# Designing a Minibinder Against a DUF2958 Protein

The target was a DUF2958 domain-containing protein from Bacillota, and the sequence below may be only one domain of it. DUF marks a domain of unknown function. The binder was a minibinder of 65 residues, mutated step by step, with each new design built on the best one so far, called the working design. Every structure here was modeled, and every judgment of whether binding rose, fell or held steady was also computed; nothing was measured, so real binding remains unknown.

Target sequence: MKLLTKEIEEELLKYGIDGQRELVFHSKVIARYFNPYGVGTWLITGGKRLVDGDWLLFGYVSLIYNEWGYILLSELESLKLGNEIPIIERDRYLRENTTVHDECVRLGIREFEYE

Starting binder sequence: MRRFRIEDLDLDDPVDQELFALAVEEGDVEAALRHLKAHGYVGATIPDPRFIDPSFLARILASKR

Folding the sequences together gives this model.
Amino acid sequence: MKLLTKEIEEELLKYGIDGQRELVFHSKVIARYFNPYGVGTWLITGGKRLVDGDWLLFGYVSLIYNEWGYILLSELESLKLGNEIPIIERDRYLRENTTVHDECVRLGIREFEYE
Amino acid sequence: MRRFRIEDLDLDDPVDQELFALAVEEGDVEAALRHLKAHGYVGATIPDPRFIDPSFLARILASKR
């Protein structure tokens, strides 16, 4: 499935990589990516286009542990079942203006639980 | 295939030493992520330094030669 839509790209450019850093859990979720087959949610709050056409993304990442961090869009696109089937999907029902906190409550994700 | 975790860094490992230099000393997150990809990590995240345990960083820096 396509992870970067035109709408998401416009929002990433609007906020940049640092535009919401001080909001922390009150940051607007620009996109949610997730693994429908197991653990994994990425709550994206910022990003920037890289010179090679990839994107550096910033957000709250929930896997085995939860952390604020950076990931490449190409890395999300490269995650596959058995090296064949892309596994990461984009949440198409993301609520308008939802925050990282709102999504953590909805999804049962603990804030700062990694630490 | 390897998962990256900041608390698992081993500065006797050249891959982890170079990663520490890129991500922590230089703050070059893009280079750090590409370094991880080049060495077989999949889906790696470089943590935001605001949330890295300062005592962990102090121990690592004290042990670095």

The site on the target was a mixed surface. Its strands supplied a greasy, aromatic center that included Leu50, Leu56, Phe58, Trp68, Tyr70, Ile71 and Leu72. Charged residues surrounded it: Arg21 and Glu22 on a helix, Lys48, Asp54 and Glu67 on strands, and Glu75 on another helix.

In the starting model, the binder met this surface mainly with its second helix and the loop that follows. From the helix, Val29 and Leu33 rested on the target's strands, while Arg34 and Lys37 paired with the target's Asp52 and Glu75. From the loop, Ile46 and Asp48 hydrogen-bonded backbone to backbone with the target's Tyr70 and Trp68, Asp48 also formed a salt bridge with the target's Arg21, and Phe51 lay against Trp68 and Phe112.

## Arg50 to Glu

When Arg50 to Glu was modeled, the complex with the target was predicted to be destabilized. Arg50, in the binder's loop, had used its side chain to hydrogen-bond to the backbone of the target's Arg21 and had lain against that residue, despite the two like charges. Glu50 formed a salt bridge with Arg21 instead. The likely lesson is that swapping repulsion for attraction did not repay the loss of the longer arginine's contacts. The starting design remained the working design.

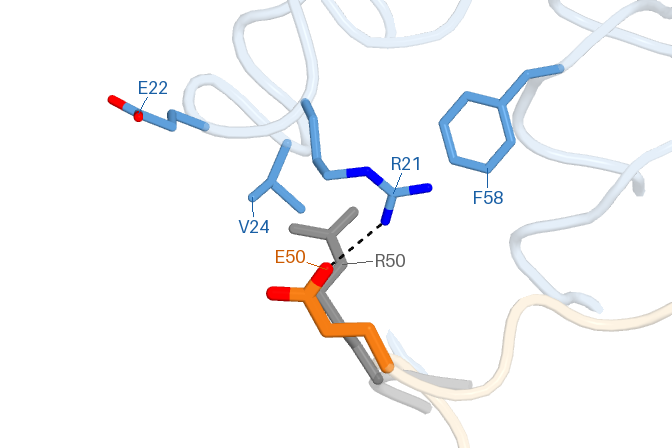
Close-up of Arg50 to Glu, with the old side chain in gray, the new one in orange and target residues Arg21, Glu22, Val24 and Phe58 in blue. In every panel, a dashed line is a polar contact in that particular model; the discussion ignores those that don't recur across predictions.

## Ile6 to Tyr with Ile46 to Tyr

The double variant looked like a far worse binder than the working design, by prediction. Ile6 had made no lasting contact with the target, while Ile46 sat in the loop where its backbone paired with that of the target's Tyr70. With both tyrosines in place, the model gave no dependable placement on the target. The added bulk may have disturbed the close fit, but the two mutations came together and neither can be blamed alone. The design was set aside.

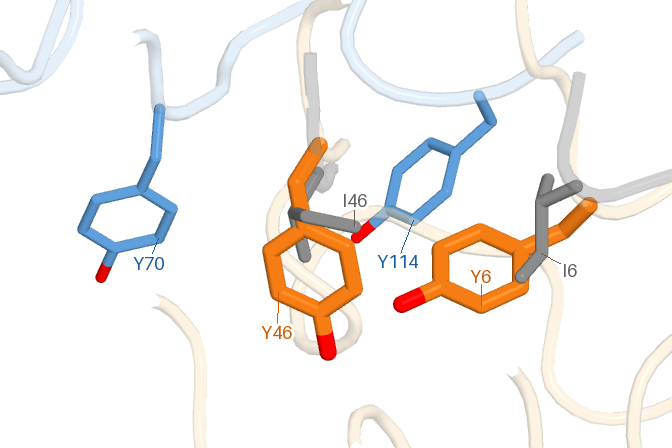
Close-up of Ile6 to Tyr and Ile46 to Tyr, with target residues Tyr70 and Tyr114.

## Arg50 to Gln

The computed verdict on the Arg50 to Gln variant was an impaired binder. Glutamine is polar but uncharged, so it removed the like-charge clash with the target's Arg21. It also gave up the hydrogen bond to that residue's backbone and kept only a glancing contact. As with Glu50, the probable cost was arginine's reach. The working design was unchanged.

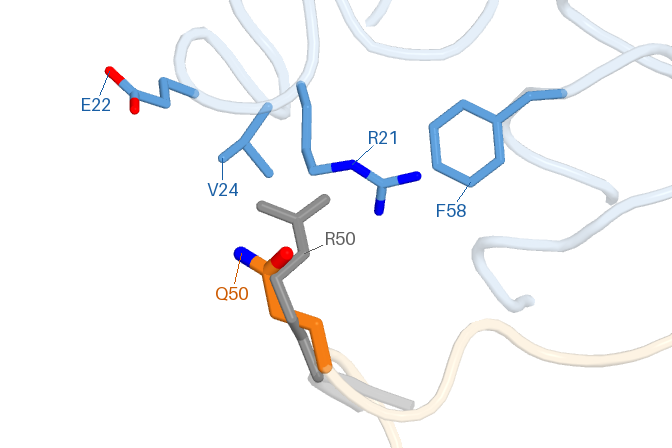
Close-up of Arg50 to Gln, with target residues Arg21, Glu22, Val24 and Phe58.

## Leu33 to Ala with Arg50 to Glu

When Leu33 to Ala and Arg50 to Glu were modeled together, the complex was predicted to be strongly destabilized. Leu33, on the second helix, had covered the target's Tyr70, Ile71 and Leu72, and Arg50 had held Arg21. The model no longer placed the binder reliably, so the new contacts cannot be read. Losing greasy surface at one site and arginine's grip at the other may have added up, though this design could not separate them. It was not carried forward.

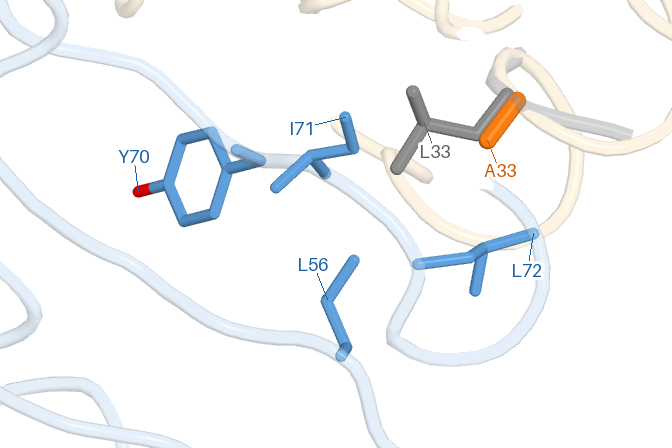
Close-up of the Leu33 to Ala change in this double variant, with target residues Leu56, Tyr70, Ile71 and Leu72.

## Leu33 to Ala

On its own, the Leu33 to Ala variant looked like a worse binder than the working design in the computed comparison. Ala33 still touched the target's Leu72 but no longer reached Tyr70 or Ile71. Nearby, the binder's Val29 gained contact with the target's Leu56, which evidently did not make up the difference. A smaller greasy side chain covering less of a greasy patch is the simplest explanation. Leu33 stayed.

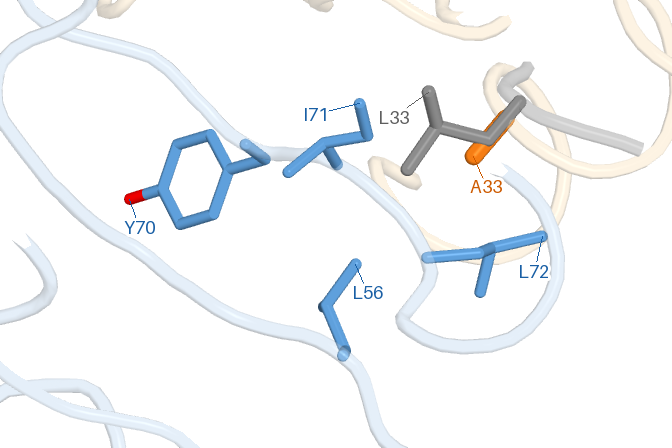
Close-up of Leu33 to Ala, with target residues Leu56, Tyr70, Ile71 and Leu72.

## Leu33 to Phe

The entry for Leu33 to Phe read, as a prediction, impaired binder. Phe33 kept all three of leucine's partners on the target, Tyr70, Ile71 and Leu72, and added Leu56. Elsewhere, however, the binder's Arg34 lost its salt bridge with the target's Asp52, even as Glu30 gained one with Lys48 and Arg50 gained one with Glu22. The larger ring probably forced its neighbors to rearrange. The starting design was kept.

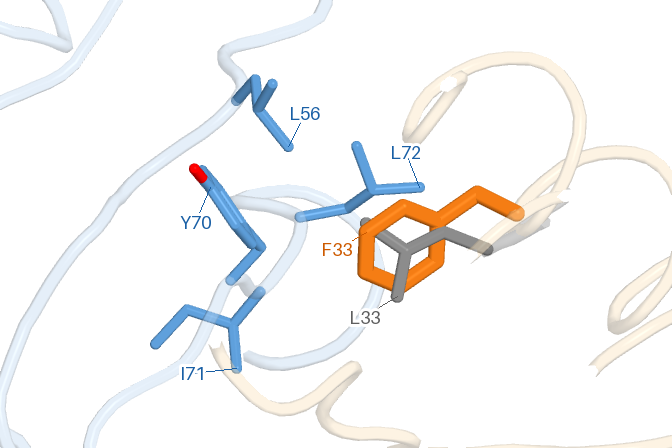
Close-up of Leu33 to Phe, with target residues Leu56, Tyr70, Ile71 and Leu72.

## Phe51 to Asp

When Phe51 to Asp was modeled, the complex was predicted to be destabilized. Phe51, near the end of the contact loop, had lain against the target's Trp68 and Phe112. Asp51 only grazed Trp68 and lost Phe112. A small, charged side chain is presumably a poor partner for two aromatic rings. The working design did not change.

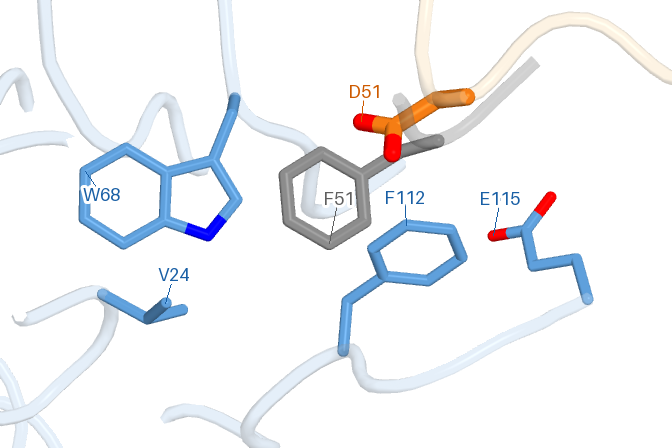
Close-up of Phe51 to Asp, with target residues Val24, Trp68, Phe112 and Glu115.

## Val15 to Glu with Arg50 to Glu

This pair looked like a worse binder than the working design, again by prediction. Val15 sat on the binder's first helix and had no lasting contact with the target before or after the change. Glu50 again bridged the target's Arg21 in place of arginine's backbone hydrogen bond. The outcome resembled that of Arg50 to Glu alone, so Glu15 did not visibly rescue it, but its own effect was not isolated. Neither mutation was kept.

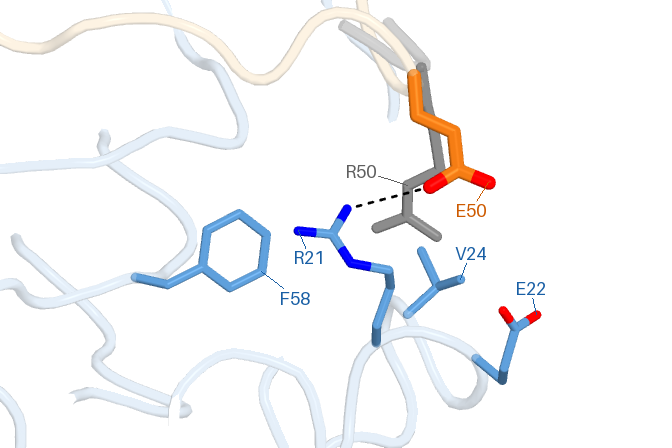
Close-up of the Arg50 to Glu change made alongside Val15 to Glu, with target residues Arg21, Glu22, Val24 and Phe58.

## Arg50 to Glu with Ser63 to Thr

The computed verdict on this double variant was an impaired binder. Ser63, on the third helix, did not touch the target, and neither did Thr63. Glu50 made its salt bridge with the target's Arg21 once more, at the expense of arginine's contacts. The loss is consistent with what Glu50 did alone; any contribution from Thr63 remains unknown. The starting design was still the one to build on.

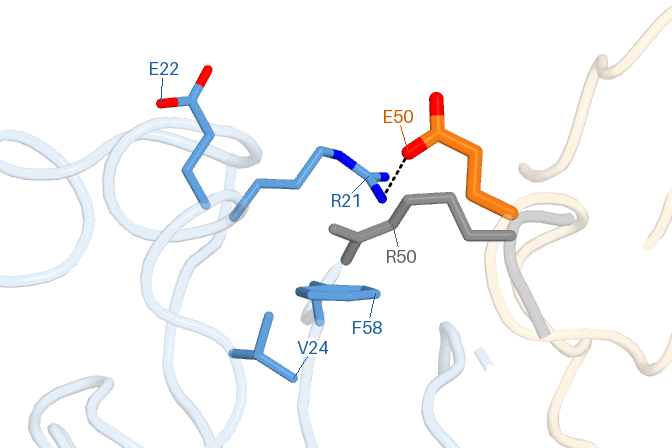
Close-up of the Arg50 to Glu change made alongside Ser63 to Thr, with target residues Arg21, Glu22, Val24 and Phe58.

## Leu22 to Glu

When Leu22 to Glu was modeled, the complex was predicted to be stabilized. Position 22, on the first helix, touched nothing on the target with either side chain, so any benefit was indirect. In the new model, the binder's Arg59 formed a salt bridge with the target's Glu67 and lay against Tyr65, while Lys37 hydrogen-bonded to Ser74. The backbone hydrogen bond from the binder's Phe4 to Tyr65 disappeared, so that contact was not essential to a better prediction. The contacts do not show how Glu22 brought this about. This variant became the working design.

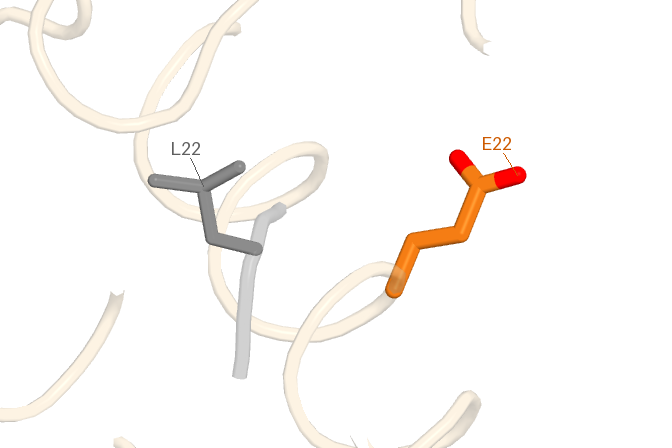
Close-up of Leu22 to Glu, with the old binder laid onto the new pose and no target residue close enough to be drawn.

## Arg50 to Glu with Ala58 to Glu

Against the new working design, this double variant looked like a far worse binder, according to the prediction. Glu50 still bridged the target's Arg21, and position 58, on the third helix, had no target contact before or after. No other contact changes were seen, so the contacts do not account for the size of the drop. Glu58 is a suspect, but it was never tested alone. Both mutations were dropped.

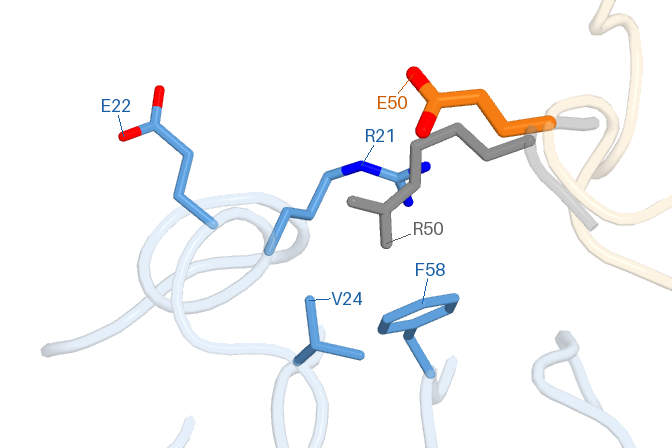
Close-up of the Arg50 to Glu change made alongside Ala58 to Glu, with target residues Arg21, Glu22, Val24 and Phe58.

## Arg50 to Pro

The entry for Arg50 to Pro read, as a prediction, badly impaired binder. Proline ended all lasting contact between position 50 and the target. The damage spread: the binder's Phe51 came off Trp68, and Arg59 lost both Tyr65 and its salt bridge with Glu67. Proline's rigid ring probably reshaped the loop as well as removing arginine's side chain. The Glu22 design was retained.

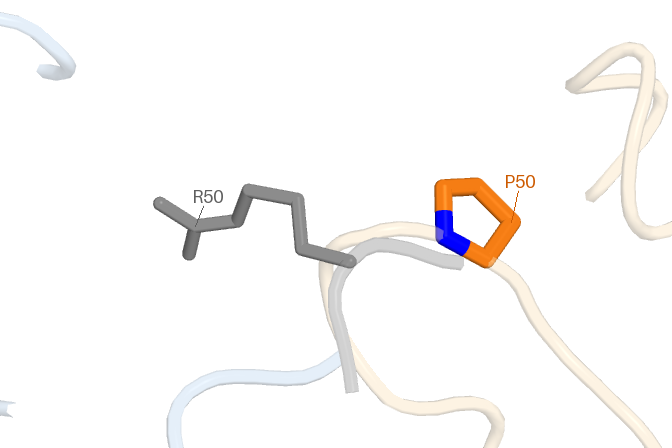
Close-up of Arg50 to Pro, with the old binder laid onto the new pose and no target residue close enough to be drawn.

## Glu30 to Lys with Ala44 to Gly

When these two mutations were modeled together, the complex was predicted to be strongly destabilized. Glu30, on the second helix, had rested on the target's Leu50; Lys30 formed a salt bridge with Asp52. Position 44 made only slight contact either way. The whole binder shifted, however, and its Leu33 left Tyr70, Ile71 and Leu72. One new salt bridge apparently could not offset that loss, and the design does not show which mutation caused the shift. The working design stood.

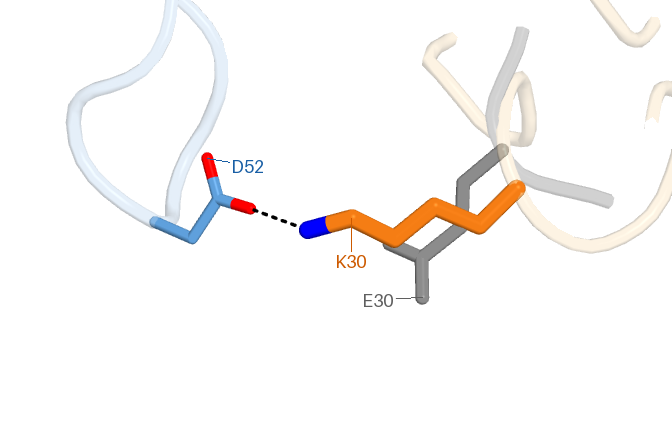
Close-up of the Glu30 to Lys change, with the old binder laid onto the new pose and target residue Asp52.

## Leu33 to Met with Phe51 to Ile

This pair looked like a far worse binder than the working design, by prediction. Met33 kept the target's Ile71 and Leu72 and gained Leu56, but lost Tyr70. Ile51 kept Trp68 and Tyr114 but lost Phe112. The binder's Arg34 also lost its salt bridge with Asp52, and Arg50 its hydrogen bond to Arg21's backbone. Greasy replacements alone evidently did not preserve the fit, though the blame cannot be divided. Neither was carried forward.

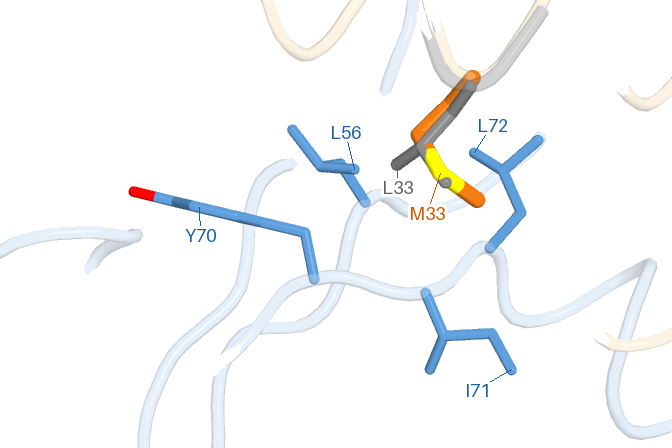
Close-up of the Leu33 to Met change, with target residues Leu56, Tyr70, Ile71 and Leu72.

## Val15 to Glu with Leu33 to Ala

The computed verdict on this double variant was an improved binder. Position 15 again touched nothing on the target, and Ala33 kept Leu72 while giving up Tyr70 and Ile71. The contacts therefore do not explain the gain. Ala33 alone had been predicted to weaken the starting design, but this background already carried Glu22, and Glu15 arrived at the same time. Credit cannot be assigned to either mutation. The working design now carried Glu15, Glu22 and Ala33.

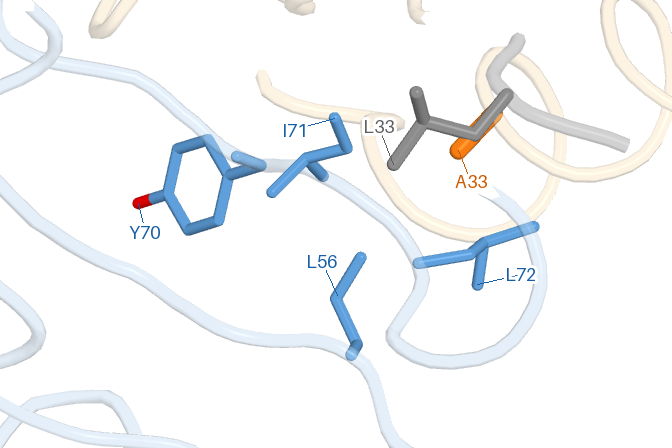
Close-up of the Leu33 to Ala change made alongside Val15 to Glu, with target residues Leu56, Tyr70, Ile71 and Leu72.

## Arg50 to Glu, in the new background

When Arg50 to Glu was modeled in this background, the complex was predicted to be destabilized. Glu50 bridged the target's Arg21, and the binder's Asp48 gained a hydrogen bond to Tyr70, yet arginine's hold on Arg21's backbone was gone. That loss remains the likeliest reason, now in a second background. Arg50 was kept.

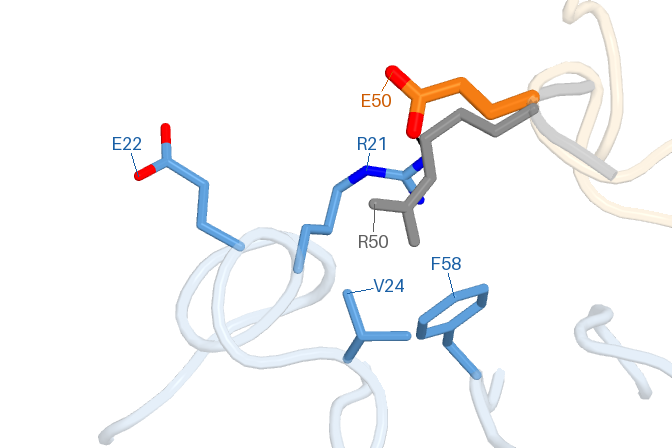
Close-up of Arg50 to Glu in the new background, with target residues Arg21, Glu22, Val24 and Phe58.

## His35 to Tyr

The His35 to Tyr variant looked like neither a better nor a worse binder than the working design, by prediction. Position 35, on the second helix, did not touch the target with either side chain. The binder's Lys37 lost its salt bridge with Asp54 and its hydrogen bond to Ser74, though it now rested on Ser74. Why this cost nothing overall is not clear from the contacts. The mutation was not adopted.

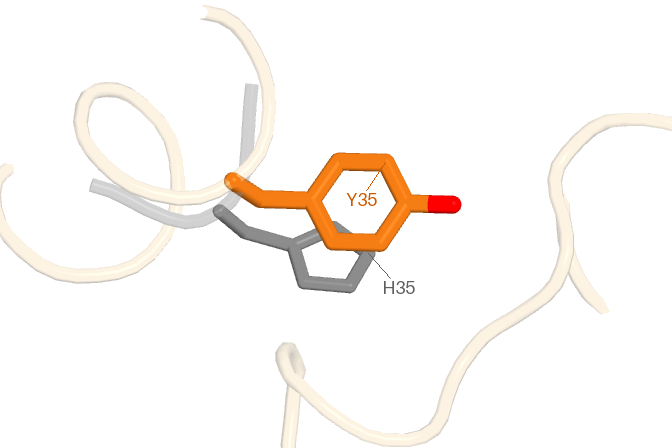
Close-up of His35 to Tyr, with no target residue close enough to be drawn.

## Ser55 to Asp

The entry for Ser55 to Asp read, as a prediction, equivalent binder. Position 55, on the third helix, had no lasting target contact before or after, and no contacts changed elsewhere. A new charge here probably lay too far from the target to matter much. The working design stayed as it was.

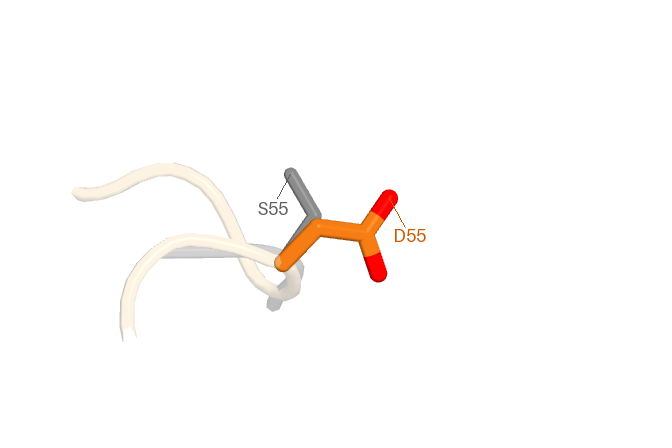
Close-up of Ser55 to Asp, with no target residue close enough to be drawn.

## Arg50 to Glu with Phe51 to Trp

When these neighboring mutations were modeled together, the complex was predicted to be destabilized. Trp51 kept the target's Trp68 and added Phe112, but Glu50 now only brushed Arg21, without even a salt bridge. The extra aromatic contact apparently did not cover the loss of Arg50, and Trp51 was not tested by itself. Neither mutation was kept.

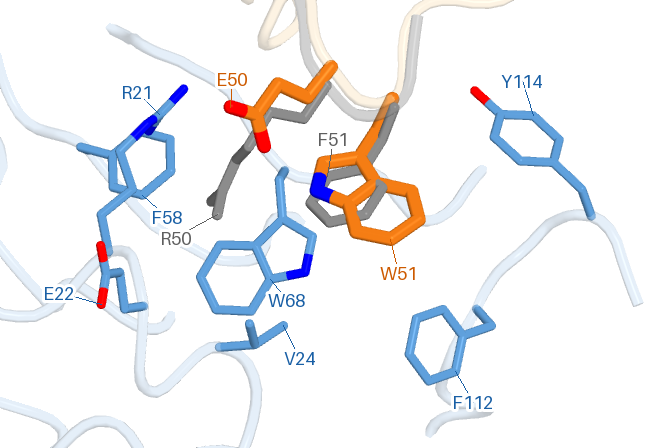
Close-up of Arg50 to Glu and Phe51 to Trp, with target residues Arg21, Glu22, Val24, Phe58, Trp68, Phe112 and Tyr114.

## The final design

The best design overall carried Val15 to Glu, Leu22 to Glu and Leu33 to Ala, and was predicted to bind far better than the starting one.

Final binder sequence: MRRFRIEDLDLDDPEDQELFAEAVEEGDVEAAARHLKAHGYVGATIPDPRFIDPSFLARILASKR

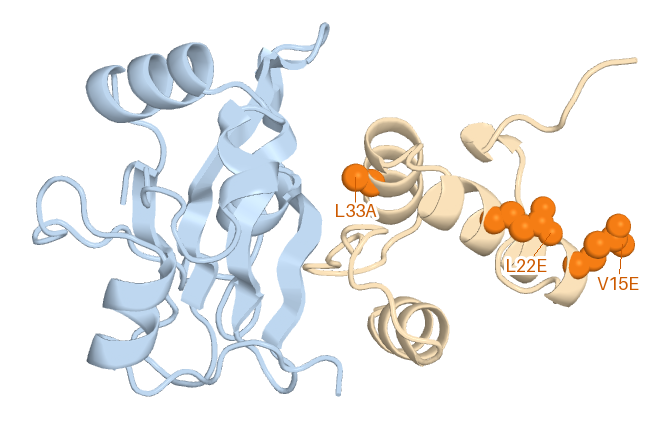
The whole final complex, with the target in pale blue, the binder in pale orange and the side chains that differ from the start as orange spheres.

## What this target wants from a binder

The predictions favored a binder that kept its contact loop intact. Position 50 gave the clearest lesson: it wanted arginine. Glutamate was predicted to be worse alone in two backgrounds, glutamine was worse, and proline was far worse. A salt bridge with the target's Arg21 was no substitute for arginine's hydrogen bond to that residue's backbone.

Position 51 favored an aromatic side chain against the target's Trp68. Aspartate was worse there; isoleucine and tryptophan were tried only with other mutations, so phenylalanine was simply the safest choice. In the same loop, Asp48 bridged the target's Arg21 and paired with Trp68 through its backbone, while Ile46 paired with Tyr70. Asp48 was never mutated and Ile46 only alongside Ile6, so the case for keeping them rests mostly on their contacts.

On the second helix, position 33 depended on context. Alanine was worse alone in the starting design but part of an improvement later, phenylalanine was worse, and methionine failed in company. A small, greasy side chain suited the final design, and larger ones deserve caution. Lys37 suited the acidic Asp54 and Glu75, and Glu30 suited Lys48, although lysine at 30 was tested only with a second mutation.

Away from the interface, Glu22 was favored on its own, while Glu15 was favored only in combination. Changes at 35 and 55 looked neutral. Glu58 appeared only in a far worse pair and remains a risk rather than a proven fault. Above all, the predictions advised against trading an established contact for a more attractive charge on paper, and against assuming that residues far from the target have no influence.